Reshaping a nanobody loop against ZapA

An arginine in a loop near the N-terminus of the target stood out at this site, with neighboring lysines adding to its positive charge. The target was the cell division protein ZapA from Clostridia, and the binder was a nanobody of 126 residues. Every structure and outcome here reflects how a predictive model saw the interface, and none was measured in a laboratory.

Target sequence: MAMADKKERSKARIEILGQEYVLKGTEPPEYLEMIGRFVAHRTEQVTKNYPFYNPTKVAVLVSLQLADELHKLKEDYEKIVEELRVLDKIHKIG

Starting nanobody: QVQLQESGGGLVQAGGSLRLSCAASGNTSRISVMGWYRQAPGKERELVASITRGGGTDYADSVKGRFTISRDNAKNTVYLQMNSLKPEDTAVYYCAAQRKQPPLELVPEDDDDDYWGQGTQVTVSS

Co-folded model of the target and the binder:
């Protein structure tokens, strides 16, 4: 067990749905603040569109929306990578 | 928060044995590694032995074959069995624990990643 020379994690104070949290992570504090603001904005949008959702249901819906977006982005990424692989193959032949 | 309580130190003659205990309390579920450090007068603190949650152990060369670290997961307690003690083993022995450090998590305001006991004196007389 070597406890010396470990990379320290950053921390940031964030506010989501009227609640304050301390977020720790391996990225710089500015990044932690940025993702906190991103989630806070999303929860505000859902609250606006669904004013009778309790905070738990707001958080669940945001989580599902982000999961959907992540999977669609992964699909787009895989499609682009395949397109570039095909294009590279055509360039070598030509 | 995690608190670490050492016990089992004392005065012993060379060739004797002692068993140190370290009990962890509080939010112990995320402790990934526990172990023992020692600091002799005029020397830097050095790792003596460590044990992971899975049972993997590591030892300083100076104690291999003489010291054994073990863990009781149900009690969140680690033990250091010290046999064939020598005067050069005289030191303050500190229990230490390290929590798993995920890339992103929510923590209490006063969160710490590493925990230390207050230390227990081991004195080996010649």
């Amino acid at each position: 067990m070597a406890m010396a020379d470990k990379k320290e994690r950053s921390k940031a104070r964030i506010e989501i749905l009227g609640q304050e949290y301390v977020l720790k992570g391996t990225e710089p504090p500015e990044y932690l603040e940025m993702i906190g603001r991103f989630v806070a904005h999303r929860t505000e949008q859902v609250t606006k569109n669904y004013p009778f959702y309790n905070p738990t249901k707001v958080a669940v819906l945001v989580s599902l929306q982000l999961a959907d977006e992540l999977h669609k982005l992964k699909e787009d990424y895989e499609k682009i990578v395949e397109e570039l692989r095909v294009l590279d193959k055509i360039h070598k032949i030509g | 928060q995690v608190q670490l309580q050492e016990s089992g130190g004392g005065l012993v003659q060379a060739g004797g044995s002692l068993r140190l205990s370290c009990a962890a309390s509080g939010n112990t579920s995320r402790i990934s590694v526990m172990g023992w450090y020692r600091q002799a007068p005029g020397k830097e603190r050095e790792l003596v032995a460590s044990i992971t949650r899975g049972g993997g152990t590591d030892y300083a060369d100076s104690v291999k074959g003489r010291f054994t670290i073990s863990r009781d997961n149900a009690k969140n307690t680690v033990y250091l069995q010290m046999n064939s003690l020598k005067p050069e083993d005289t030191a303050v022995y500190y229990c230490a624990a390290q929590r798993k450090q995920p890339p992103l998590e929510l923590v209490p305001e006063d969160d710490d990643d590493d925990y230390w006991g207050q230390g227990t004196q081991v004195t080996v007389s010649s």

Residues are numbered sequentially along each chain, without an antibody numbering scheme. The arginine was the target's R9. The nanobody reached it with CDR3, its third binding loop, which also ran along the target strand from Y21 to G25, while the nanobody's framework met the target's N-terminal tail. Each design was built on the best one so far, the baseline, and compared with it. All mutations were in the nanobody.

Design 1. T52Y/P102L/D111T gave a poorer predicted binder than the start. In CDR2, the new tyrosine only grazed the target's A2, while L102 in CDR3 kept the proline's backbone hydrogen bond to the target's R9. T111 traded the aspartate's salt bridge with the target's K24 for a backbone hydrogen bond. Losing that charge pair may have mattered, but the mutations could not be separated, and the baseline stayed.

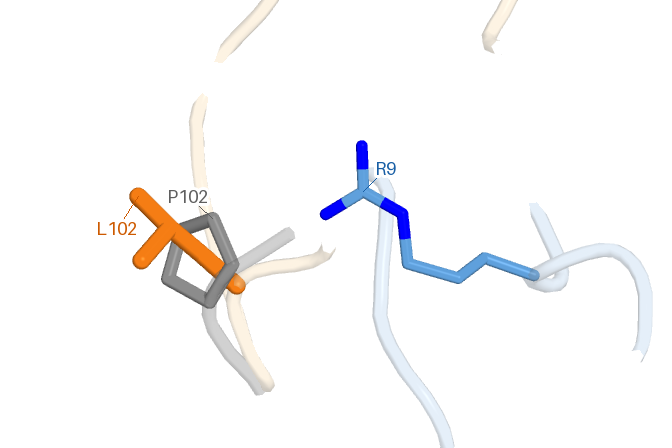
P102L is shown beside the target's R9, with the old side chain in gray, the new one in orange and the target in blue. These views use one predicted model apiece and draw its polar contacts as dashes; the description keeps to bonds found in a majority of the models.

Design 2. D112M left the predicted stability of the complex about the same. Neither aspartate nor methionine at this CDR3 position made a lasting contact with the target. The nanobody's R99 no longer sat near the target's similarly charged R9, but this brought no clear benefit, and the mutation was not kept.

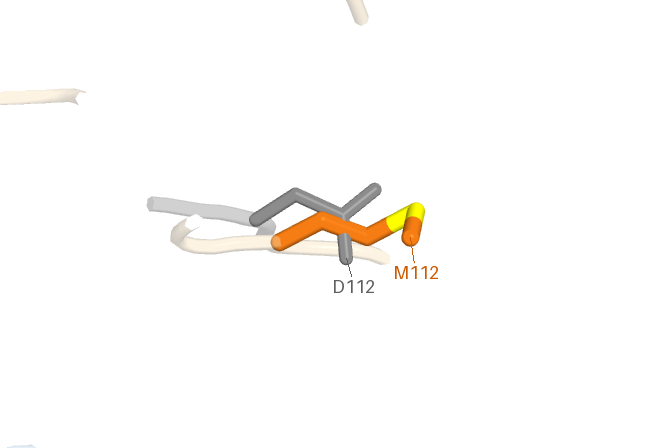
D112M is shown with no target residue near enough to be drawn.

Design 3. P102R/L106M/D114P was predicted to destabilize the complex greatly. The model could not place this nanobody reliably, so its contacts were unknown. In the baseline, P102 had bonded through its backbone to the target's R9, L106 had rested against Y21 and L23, and D114 had paired with K6. Adding an arginine and removing an acid plausibly suited this basic surface badly, though no single mutation could be blamed.

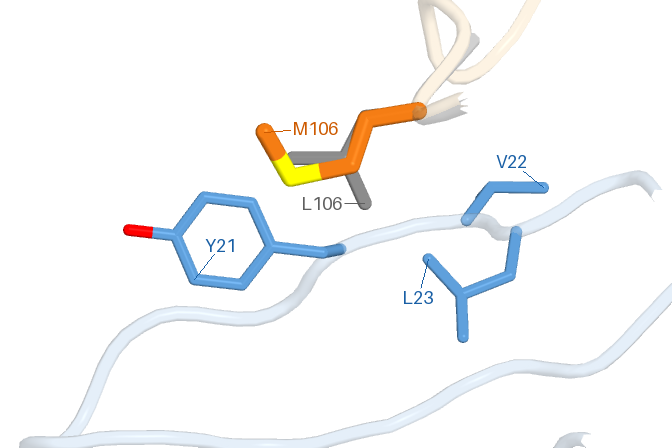
L106M is shown with the target's Y21, V22 and L23.

Design 4. P103I/E109Y/D113E made a much poorer predicted binder, again without a dependable placement. P103 had formed a backbone hydrogen bond with the target's T26, E109 a salt bridge with its R13, and D113 salt bridges with its R9 and K24. Tyrosine could not supply the charge at 109. Glutamate preserved the charge at 113 with a longer reach, but its own effect was hidden among the others.

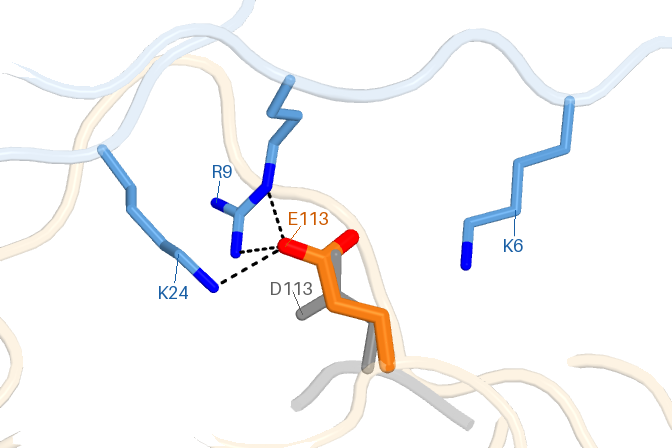
D113E is shown with the target's K6, R9 and K24.

Design 5. With D58G/P103V/P108L, the complex was predicted to be strongly destabilized. D58 in CDR2 and P108 in CDR3 had only brushed the target's M1 and V22, respectively, and their replacements lost even that. V103 retained the backbone bond to the target's T26, but the unmutated E109 lost its salt bridge to R13. Because proline restricts the backbone, these prolines may have helped hold the loop in shape.

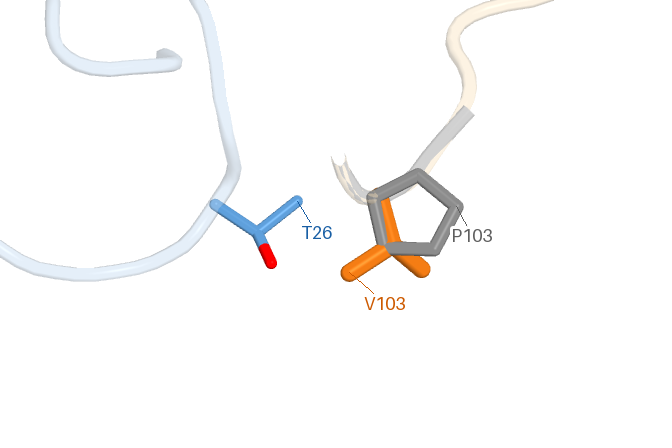
P103V is shown beside the target's T26.

Design 6. P102L/D112M/D114F was predicted to stabilize the complex and became the baseline. L102 kept the backbone bond to the target's R9, and M112 lightly touched its E8 and K24. F114 gave up the aspartate's salt bridge with the target's K6, instead lying against M3 and K6 and bonding through its backbone to E8. A lysine has a long hydrocarbon stem, which an aromatic ring can cover.

Elsewhere, the nanobody's Y37 settled against the target's K6, its Q101 bonded to the backbone of K7, and its D111 gained a salt bridge with R9. The nanobody's R99 also left the vicinity of that arginine. D114F changed the contacts most visibly, but it was not tested alone, so the gain belonged to the combination.

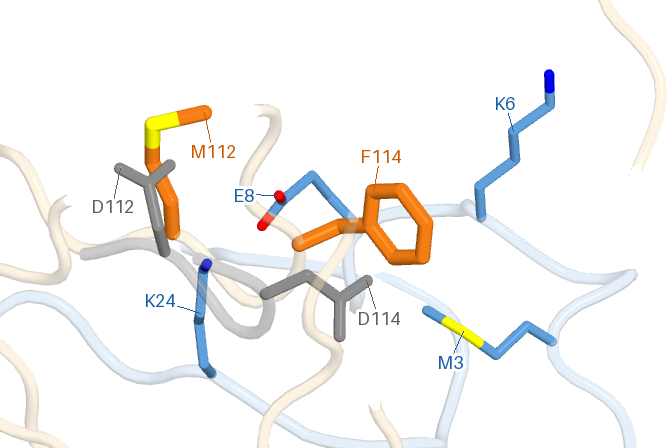
D114F and D112M are shown with the target's M3, K6, E8 and K24.

Design 7. D111V/M112G/F114W yielded a poorer predicted binder and was set aside. V111 lost the aspartate's salt bridges to the target's R9 and K24, along with a backbone bond to K24, while G112 stayed marginal. W114 covered the target's M3, D5 and K6 and bonded to the backbone of K6, but the bond to E8 disappeared. The nanobody's Q101 also switched its hydrogen bond from the target's K7 to R9. The larger ring apparently did not make up for the other changes.

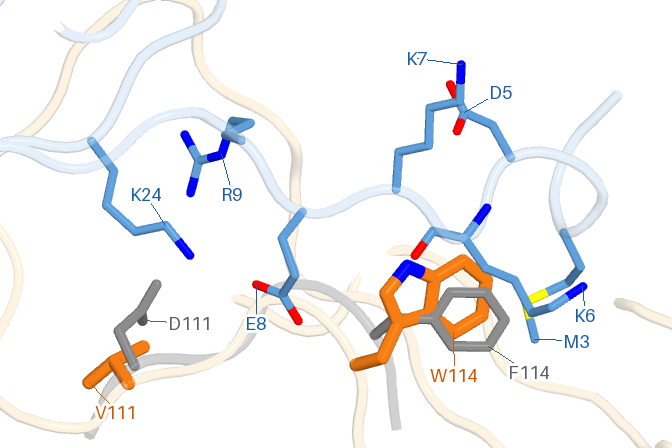
F114W and D111V are shown with target residues including M3, K6, R9 and K24.

Design 8. A96E produced a better predicted binder and was carried forward. At the base of CDR3, alanine had made only faint contact with the target's M3. Glutamate reached the target's K6, lay along it and formed a salt bridge, giving that lysine an acidic partner again. The framework contacts shifted too: the nanobody's Y37 left the target's M3 and hydrogen-bonded to K6, while its R45 took up contact with M3. The nanobody's E109 also gained a backbone bond to the target's K11. This gain could be assigned to one mutation, most likely through the new charge pair.

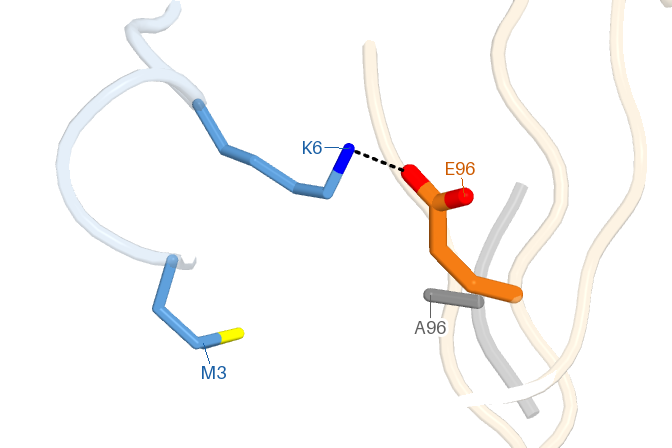
A96E is shown with the target's M3 and K6.

Design 9. Q101R was predicted neither to stabilize nor to destabilize the complex appreciably, and the baseline stood. Like glutamine, arginine bonded to the backbone of the target's K7 and leaned on R9. It also brought a positive charge near R9, and the nanobody's E105 stopped packing against that residue. The position seemed to tolerate the charge as long as the side chain could do the same job.

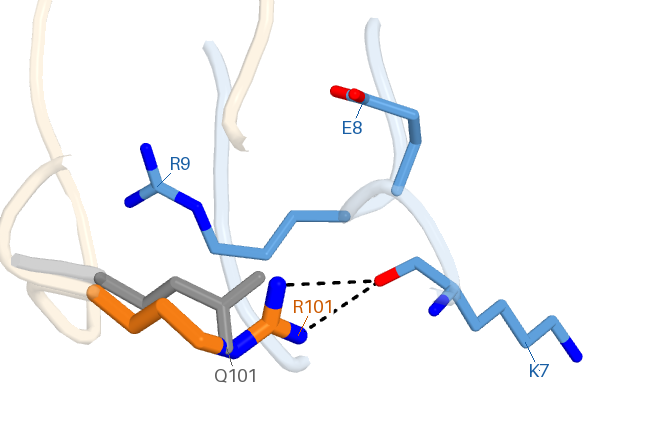
Q101R is shown with the target's K7, E8 and R9.

Design 10. Q101R/D111T/M112H was predicted to stabilize the complex, and all three mutations entered the baseline. R101 made the same contacts as in design 9. T111 lost the aspartate's salt bridge to the target's K24 and its backbone bonds to K11 and K24, while H112 touched E8 more lightly than methionine had. The nanobody's R30 was no longer close to the target's R9, perhaps easing repulsion, but contacts were mostly lost and did not explain the gain. Since Q101R alone had been neutral, the other mutations probably contributed, separately or in concert with it.

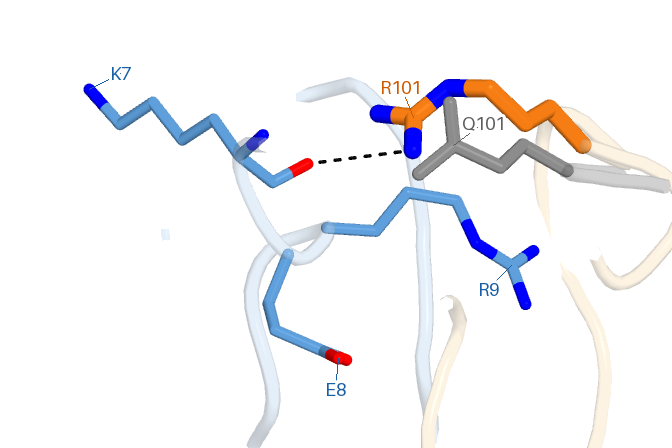
Q101R is shown in this design among the target's K7, E8 and R9.

Design 11. K100L/T111D/H112P resulted in a poorer predicted binder and was dropped. Position 100 stayed at the fringe of the target's R9, and P112 only skimmed E8 and K24. The restored D111 made a backbone bond to the target's K24 without recovering the salt bridge. Farther off, the nanobody's L104 lost contact with the target's I35, and its F114 lost the bond to E8, suggesting that peripheral mutations had shifted the loop.

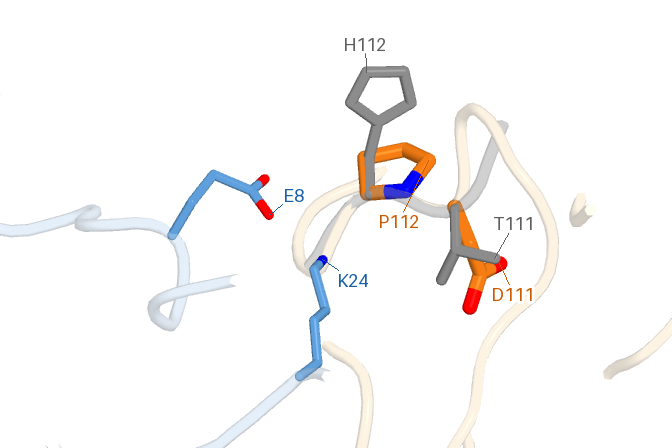
T111D and H112P are shown with the target's E8 and K24.

Design 12. D113Y was predicted to destabilize the complex severely. The aspartate had formed salt bridges with the target's R9 and K24, along with hydrogen bonds involving the backbone at E8 and R9. Tyrosine merely rested against R9, and the nanobody's R101 lost its bond to the target's K7. New contacts from the nanobody's E109 to the target's K11 and K24 did not compensate. A small acid appeared to suit this spot because it could tie the target's basic loop and strand together. The baseline kept D113.

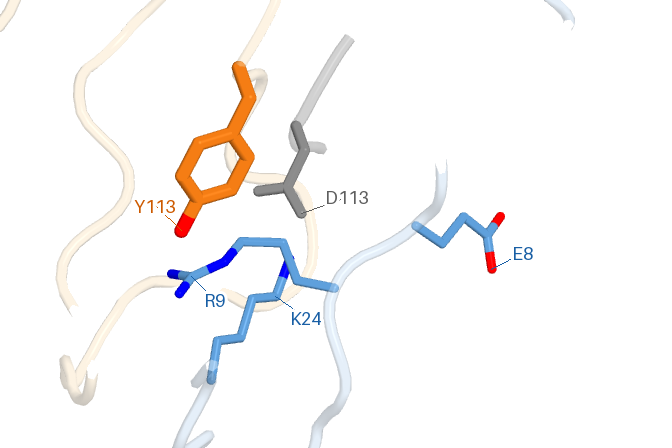
D113Y is shown with the target's E8, R9 and K24.

Design 13. V107M gave a far poorer predicted binder and was not retained. Methionine preserved the backbone hydrogen bond with the target's V22 and the contact with K24, but lost valine's packing against V22. Valine branches close to the backbone and favors an extended strand, so it may have fitted here in a way that a long, flexible side chain could not. Being hydrophobic was not enough.

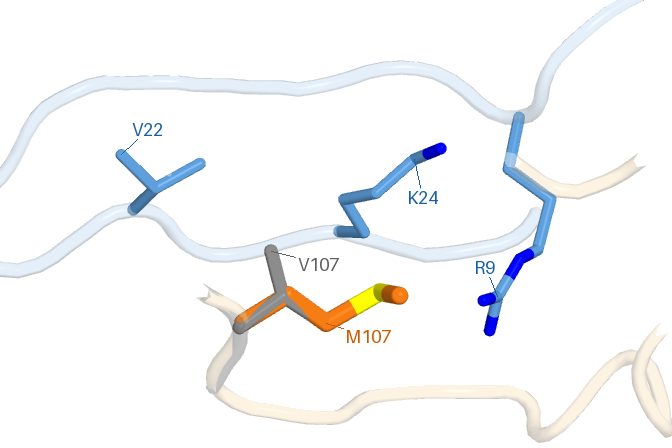
V107M is shown with the target's R9, V22 and K24.

Design 14. For R101E/L106F/E109R, the model predicted a large destabilization of the complex. E101 still lay against the target's R9, but it formed no salt bridge and lost the bond to the backbone of K7. F106 kept leucine's contacts with the target's Y21 and L23. R109 found the target's E20 and made a backbone bond to K11, yet faced R13 with a repelling charge where there had been a salt bridge. The changes at 101 and 109 were plausible causes, though neither was isolated, and the baseline held.

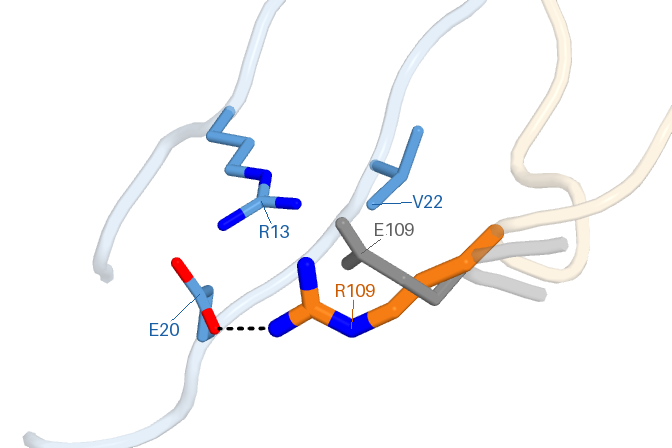
E109R is shown with the target's R13, E20 and V22.

Design 15. E96T/R101Y/L102F was a much poorer predicted binder than the baseline, which remained in place. T96 lost the salt bridge to the target's K6, removing the pairing introduced in design 8. Y101 stayed against the target's R9 but no longer bonded to K7, while F102 kept its backbone bond to R9. The nanobody's L104 also slipped off the target's I35. Any of these losses could have contributed.

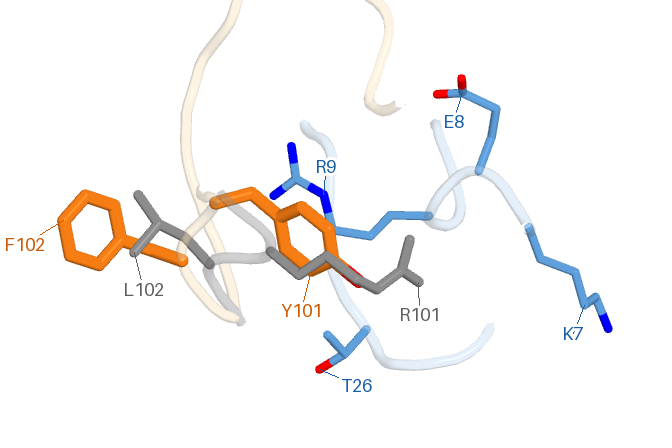
R101Y and L102F are shown with the target's K7, E8, R9 and T26.

Design 16. L102Y/E109L/H112W was predicted to destabilize the complex sharply and was discarded. No trustworthy arrangement emerged. Large rings had replaced L102, which bonded through its backbone to the target's R9, and H112, at the edge of E8. Leucine at 109 could not form the salt bridge with the target's R13, an interaction also sacrificed in designs 4, 5 and 14, always alongside other changes.

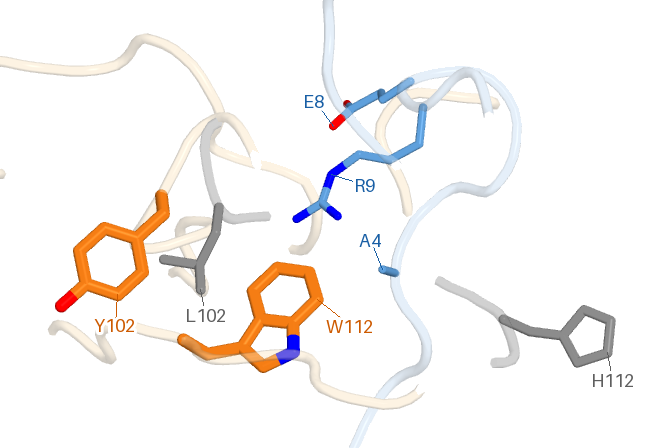
L102Y and H112W are shown with the target's A4, E8 and R9.

Design 17. L104G made a far poorer predicted binder, one the model could not position with confidence. The leucine had nestled between the target's L23 on the strand and I35 on a helix. Glycine removed that hydrophobic side chain and gave the backbone more freedom. Since nothing else was mutated, L104 looked like an anchor for the loop, and it stayed in the baseline.

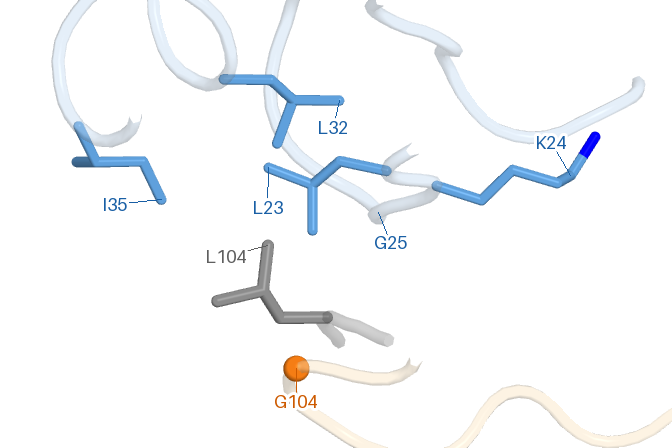
L104G, laid onto the baseline's pose, is shown with target residues including L23, L32 and I35.

Design 18. K100Y/P103Q/E105M was predicted to destabilize the complex heavily and was not adopted. Its placement was too uncertain to read contacts from. K100 had been peripheral, but P103 had bonded to the backbone of the target's T26, and E105 had combined a salt bridge to R9 with a backbone bond to K24. Losing the acid, the proline's rigidity or both could have accounted for the result.

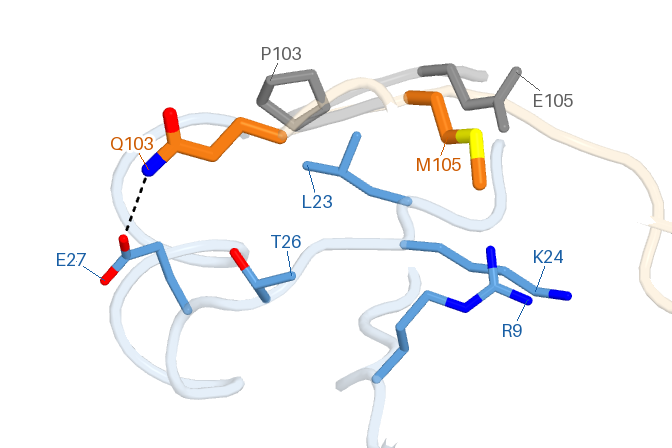
E105M and P103Q are shown with target residues including R9, K24 and T26.

The best overall was design 10, which carried A96E/Q101R/P102L/D111T/D112H/D114F relative to the start. It was a far better predicted binder than the starting nanobody, and the model was confident in its interface.

Final nanobody: QVQLQESGGGLVQAGGSLRLSCAASGNTSRISVMGWYRQAPGKERELVASITRGGGTDYADSVKGRFTISRDNAKNTVYLQMNSLKPEDTAVYYCEAQRKRLPLELVPEDTHDFYWGQGTQVTVSS

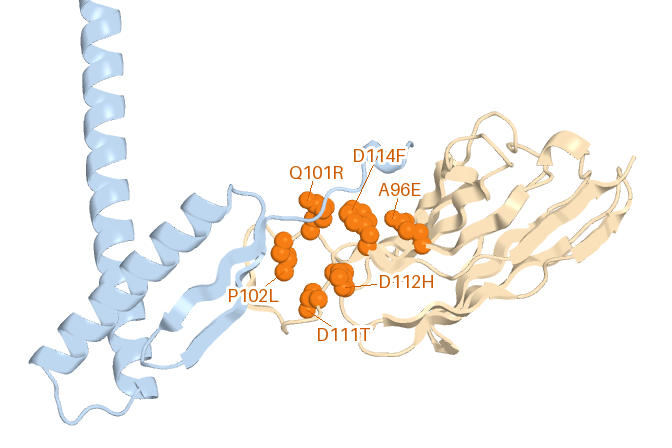
The whole final complex is shown with the target in pale blue, the nanobody in pale orange and the side chains that differ from the start as orange spheres.

So what did this target want? The predictions favored a CDR3 that paired its backbone with the target's V22, K24 and T26 and presented well-fitting hydrophobic side chains: L104 against the target's L23 and I35, L106 against Y21 and L23, and V107 against V22. They also favored acids at particular places, with the nanobody's E96 facing the target's K6, its D113 between R9 and K24, its E105 at R9 and its E109 at R13. Single mutations supported positions 96, 104, 107 and 113, while the case for the others rested on contacts and combined mutations.

Near the target's tail, the favored design placed the nanobody's F114, Y37 and W116 around K6 and used position 101 to donate a hydrogen bond to the backbone of K7, which either glutamine or arginine could do. Negative charge was not needed everywhere, since the aspartates at 111, 112 and 114 had all been replaced. The predictions argued against stripping the side chain from 104, putting methionine at 107 or placing an aromatic ring at 113, and, less directly, against removing the other paired acids or the prolines at 103 and 108.